# A nanobody against a cyclic nucleotide-binding domain

The surface covered by this nanobody lay across strands, loops and two helices of a cyclic nucleotide-binding domain-containing protein from Actinomycetota. One helix sat near the start of the target chain, and the other, rich in basic residues, near its end. All structures and outcomes were computed rather than measured, with each substitution's effect inferred from a prediction of the interface.

Target sequence: MLTEIHHLREFKIFEELNERELEVIASIANTDEVETGTILTRVGTSPSTLYLIMKGLVSIMTSGPEGEQVTVDQVGPGHIVGWSALTGTQMYTASTVTAEPSTLIVINGRKLRQIFEVNNHIGYRVLKGIGYTLARRMAAIETKIAVNSGGKG

Starting nanobody: QVQLVESGGGLVQAGGSLRLSCAASERSLSKYDMGWFRQAPGKEREFVAAIIRAFSNLDYADSVKGRFTISRDNNKNTISLQMNSLKPEDTAVYYCAAAEDAIFMRRPESWDHWGQGTQVTVSS

Residues are numbered sequentially along each chain, not by an antibody scheme. Two binding loops made the starting contacts: CDR2 reached the target's early helix and Pro77, while CDR3 spanned its strand residues Asp73, Val75 and His79 and the late helix. Each trial was built on and compared with the best design so far, called the reference.

## Trial 1

Changing aspartate 101 to arginine in CDR3 was predicted to compromise binding severely. Asp101 had hydrogen-bonded to target His79 and made a backbone hydrogen bond with target Arg136. The variant could not be placed reliably, so its contacts were unknown. A long cation may have been a poor substitute for a short hydrogen-bond acceptor beside these residues.

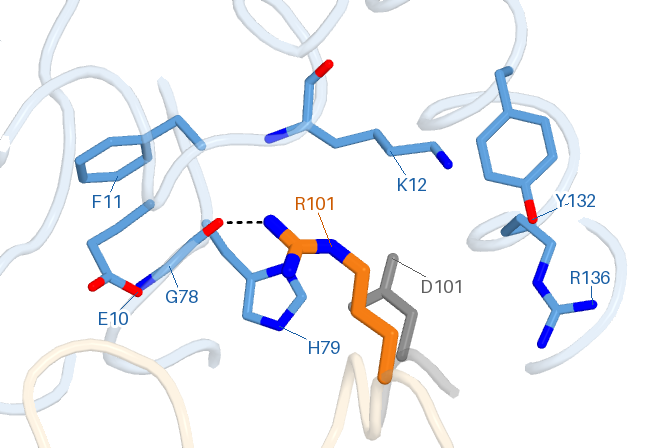
Aspartate 101 to arginine, with the old side chain gray, the new one orange, and target residues including His79 and Arg136 blue. These views use one predicted model apiece and draw its polar contacts as dashes; the description keeps to bonds found in a majority of the models.

## Trial 2

With asparagine 57 changed to methionine in CDR2, the nanobody was expected to bind about as well as before. Both side chains rested against target Pro77, although binder Ala54 lost its contact with that proline. A longer, more hydrophobic side chain apparently offered no net benefit, and the reference stayed.

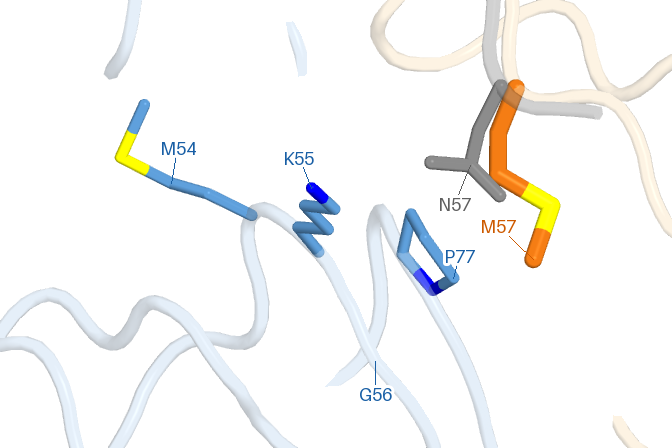
Asparagine 57 to methionine, near target Met54, Lys55 and Pro77.

## Trial 3

CDR2 was altered from alanine 54 to isoleucine, leaving the predicted grip much as it was. Isoleucine kept the contact with target Pro77 and also reached Gly78. Among other shifts, binder Asn57 gained a hydrogen bond to the backbone of target Met54, while binder Asp112 lost its salt bridge to target Arg136. Gains and losses may have cancelled, and alanine was retained.

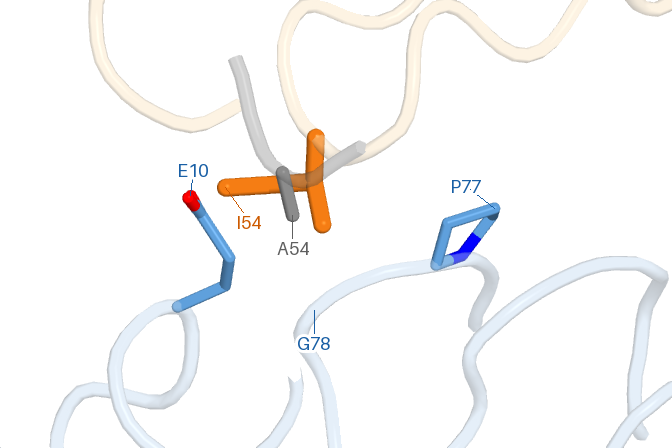
Alanine 54 to isoleucine, beside target Glu10, Pro77 and Gly78.

## Trial 4

The substitution of glutamate 109 to tyrosine in CDR3 raised the predicted affinity. Glutamate had lain against target Thr143 and Lys144 in the late helix. Tyrosine kept both contacts, added target Ala140 and hydrogen-bonded to target Asp73, while binder Asn57 gained a bond to the backbone of target Met54. A ring with a polar tip plausibly helped by linking helix and strand. This design became the reference.

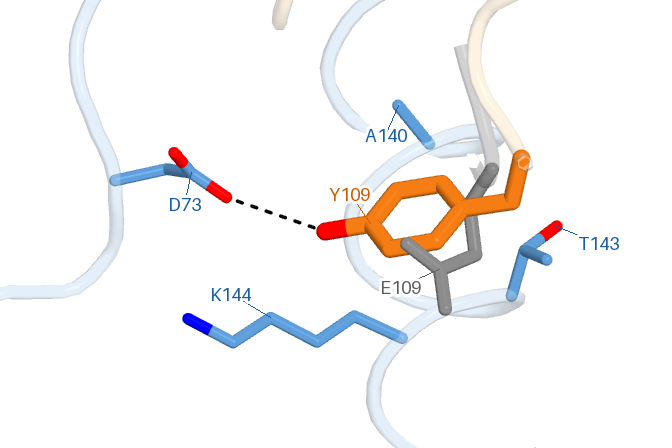
Glutamate 109 to tyrosine, with target Asp73, Ala140, Thr143 and Lys144.

## Trial 5

Changing phenylalanine 55 to proline, aspartate 101 to tyrosine and arginine 107 to tyrosine was predicted to weaken binding greatly. In CDR2, Phe55 had nestled among target His7, Glu10, Phe11 and Met54. In CDR3, Asp101 had bonded to target His79, and Arg107 had formed a salt bridge with target Asp73. No dependable arrangement emerged for the variant, and no single substitution could be blamed.

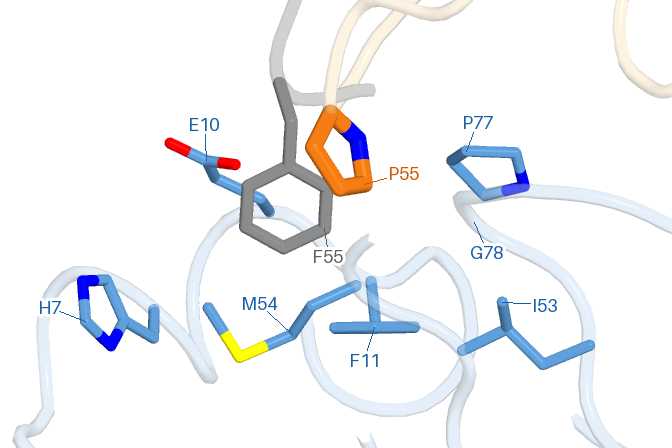
Phenylalanine 55 to proline, among target His7, Glu10, Phe11 and Met54.

## Trial 6

With phenylalanine 55 changed to tryptophan, asparagine 57 to phenylalanine and tyrosine 109 to histidine, the design was modelled as a far inferior binder. The first two put larger side chains where CDR2 had met target Phe11, Met54 and Pro77, and the third replaced the tyrosine bonded to target Asp73. Crowding was possible, but the complex was too uncertain to show a cause.

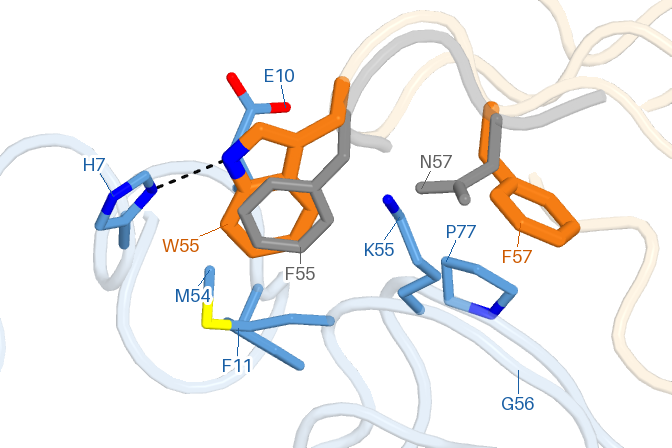
Phenylalanine 55 to tryptophan and asparagine 57 to phenylalanine, near target Phe11, Met54 and Pro77.

## Trial 7

The binder was altered from aspartate 101 to glycine, and its predicted grip loosened sharply. The backbone hydrogen bond with target Arg136 survived, but the side chain's hydrogen bond and packing with target His79 disappeared. New backbone bonds, from binder Glu100 to target Arg136 and binder Ala102 to target His79, did not compensate. This suggested that the aspartate side chain itself mattered, although glycine's flexibility may also have cost something.

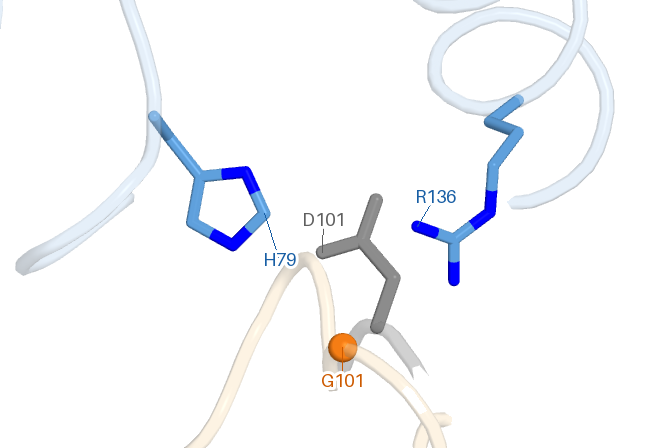
Aspartate 101 to glycine, beside target His79 and Arg136.

## Trial 8

Together, alanine 54 to aspartate, isoleucine 103 to leucine and arginine 107 to tyrosine lowered the predicted affinity greatly. Ala54 had touched target Pro77, Ile103 in CDR3 had lain against target His79, Arg136 and Arg137, and Arg107 had paired with target Asp73. A charge beside proline, altered branching or the added ring could each have been unfavorable, but without a reliable structure the cause remained open.

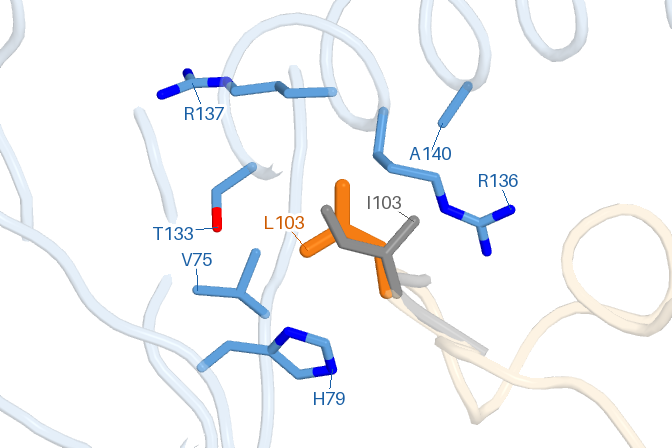
Isoleucine 103 to leucine, with target His79, Arg136 and Arg137.

## Trial 9

Changing arginine 107 to serine was predicted to improve binding. Arginine had formed a salt bridge with target Asp73, which serine only grazed. Binder Tyr109 also lost its hydrogen bond to that aspartate, and binder Asn57 its bond to target Met54. These losses did not explain the gain, though a small side chain may have been easier to accommodate. Ser107 joined Tyr109 in the reference.

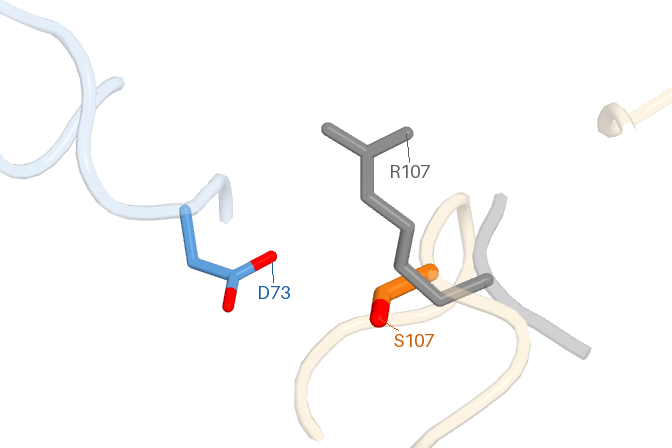
Arginine 107 to serine, beside target Asp73.

## Trial 10

With asparagine 57 changed to serine, the nanobody was expected to be a better binder. Serine leaned on target Pro77 just as asparagine had, so the contacts offered no clear explanation. Since methionine had made little difference earlier, the position seemed to tolerate length while favoring a compact side chain. Ser57 was carried forward.

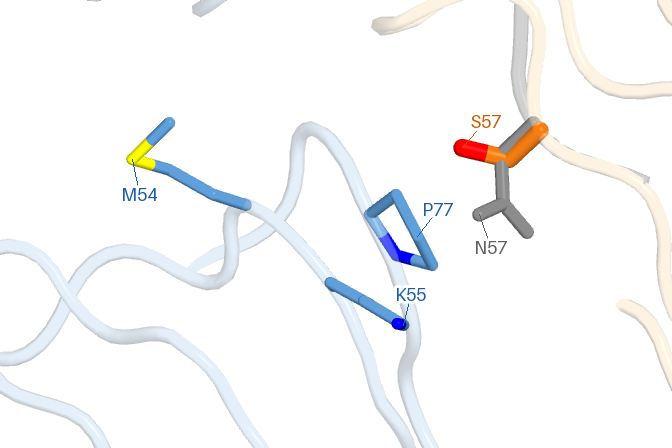
Asparagine 57 to serine, near target Met54, Lys55 and Pro77.

## Trial 11

CDR3 was altered from isoleucine 103 to lysine, which greatly loosened the predicted grip. Isoleucine had fitted against target His79, Thr133, Arg136 and Arg137, whereas the lysine variant had no trustworthy placement. Arginines can offer their hydrocarbon stems to a nonpolar neighbor, but their charged tips would probably repel lysine. The reference was unchanged.

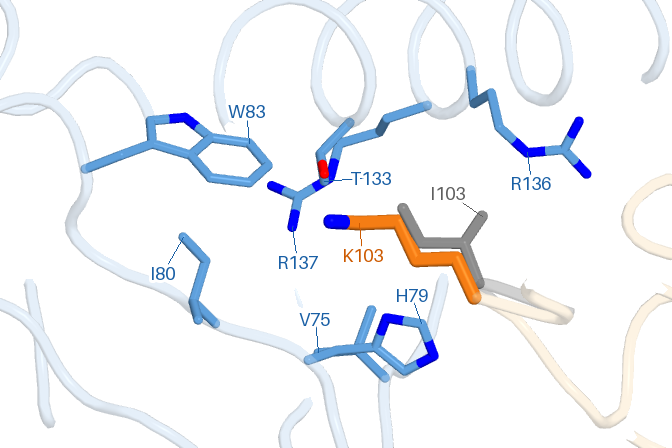
Isoleucine 103 to lysine, among target His79, Thr133, Arg136 and Arg137.

## Trial 12

The substitution of leucine 58 to threonine left the predicted affinity about the same. Although this position belonged to CDR2, neither residue made a consistent contact with the target, which probably explained why the change in size and polarity mattered little. Leucine was kept.

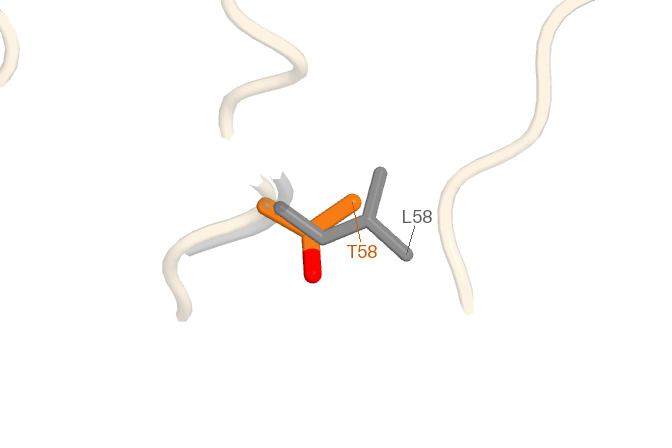
Leucine 58 to threonine, with no target residue near enough to be drawn.

## Trial 13

Changing isoleucine 103 to valine, methionine 105 to glutamine and tyrosine 109 to glutamate, all in CDR3, was predicted to strengthen binding. Valine stayed against target Arg136 and Arg137 but gave up His79 and Thr133. Glutamine settled against target Leu57, which methionine had only brushed. The restored glutamate kept target Thr143 and Lys144 and exchanged Val147 for Ala140.

Nearby, binder Phe104 reached target Ile141, and binder Ser107 hydrogen-bonded to target Asp73. The loop may have seated better as a whole, but no one substitution could take the credit. All three entered the reference.

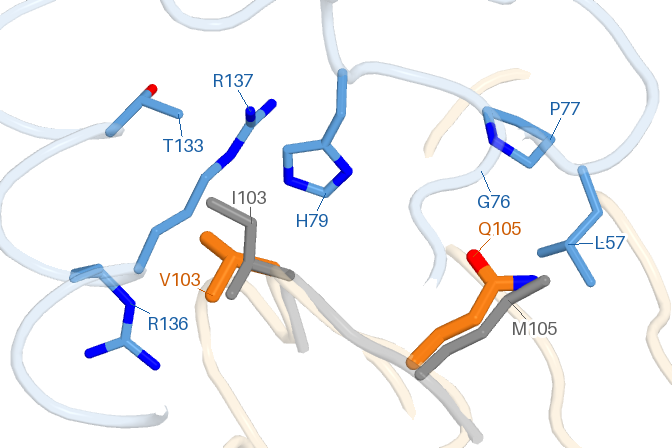
Isoleucine 103 to valine and methionine 105 to glutamine, with target Leu57, His79, Arg136 and Arg137.

## Trial 14

With glutamate 109 changed to tryptophan, the design was modelled as a roughly equivalent binder. Tryptophan covered target Ala140, Thr143 and Lys144, as glutamate had, and extended to Val147. More coverage of the helix apparently was not enough to help, so Glu109 stayed.

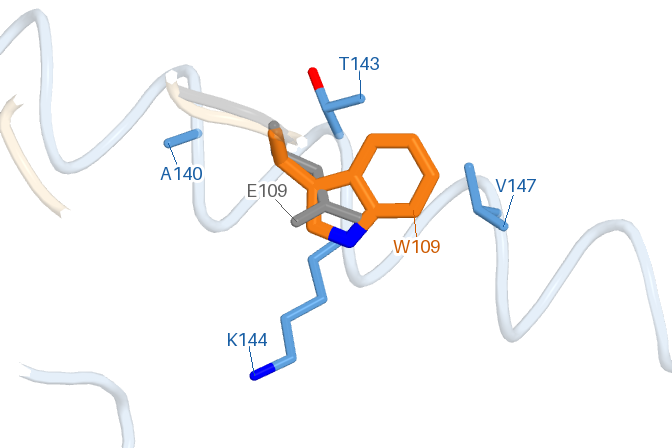
Glutamate 109 to tryptophan, along target Ala140, Thr143, Lys144 and Val147.

## Trial 15

The binder was altered by aspartate 101 to lysine, phenylalanine 104 to isoleucine and glutamate 109 to tyrosine, and its predicted grip became much weaker. Lys101 bonded to the backbone of target Gly78 but lacked aspartate's hydrogen bond to target His79. Ile104 retained target Asp73 and Arg137 while losing the ring's nonpolar partners Val75, Ala140 and Ile141. Tyr109 added target Val147.

Binder Ala102 and Val103 gained backbone bonds with target His79, but binder Arg106 lost its salt bridge to target Glu100, and binder Ser107 its bond to target Asp73. Charge reversal and lost aromatic packing were both plausible causes. None of the substitutions was kept.

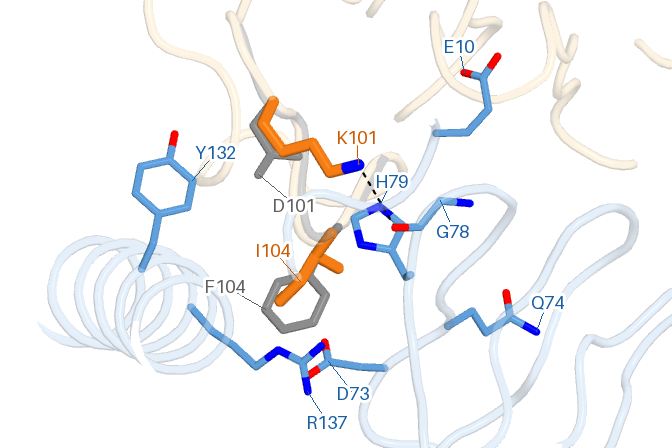
Phenylalanine 104 to isoleucine and aspartate 101 to lysine, near target Asp73, Gly78, His79 and Arg137.

## Trial 16

The substitution of valine 103 to glutamate kept the predicted affinity essentially unchanged. Glutamate preserved the packing against target Arg136 and Arg137, adding a salt bridge to the latter and a hydrogen bond to target His79. Binder Phe104, however, lost touch with target Ile141. That loss and the cost of stripping water from a carboxylate may have offset the new bonds. Valine remained.

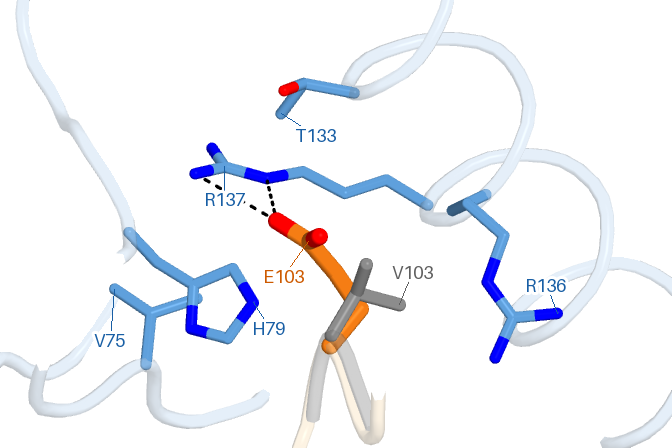
Valine 103 to glutamate, beside target His79, Arg136 and Arg137.

## What the target wanted from a binder

The best design came from trial 13 and was predicted to bind far better than the starting nanobody. It carried Ser57, Val103, Gln105 and Ser107, with position 109 back at its original glutamate.

Final nanobody: QVQLVESGGGLVQAGGSLRLSCAASERSLSKYDMGWFRQAPGKEREFVAAIIRAFSSLDYADSVKGRFTISRDNNKNTISLQMNSLKPEDTAVYYCAAAEDAVFQRSPESWDHWGQGTQVTVSS

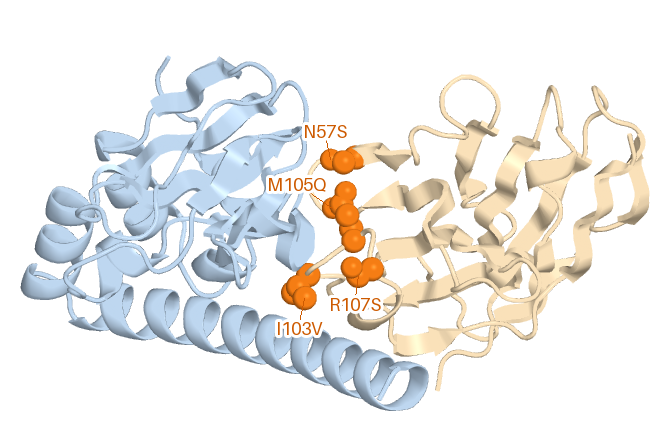
The whole final complex, with the target pale blue, the binder pale orange and side chains that differ from the start as orange spheres.

The predictions favored a short acidic side chain at binder position 101, able to hydrogen-bond with target His79; every design that replaced it fared far worse. They also favored keeping Phe55 against the target's early helix and Phe104 between its strand and late helix, although these rings were only ever replaced alongside other residues.

Small polar serines were preferred at binder positions 57 and 107, beside target Pro77 and Asp73. Position 103, facing target Arg136 and Arg137, accepted isoleucine, valine or glutamate, and position 109 accepted glutamate or a large aromatic residue. Binder Gln105 against target Leu57, and salt bridges from binder Arg106 and Asp112 to target Glu100 and Arg136, also featured in the final interface but were never tested alone. Above all, the predictions favored keeping positive charge out of positions 101 and 103, where the binder met the target's basic helix.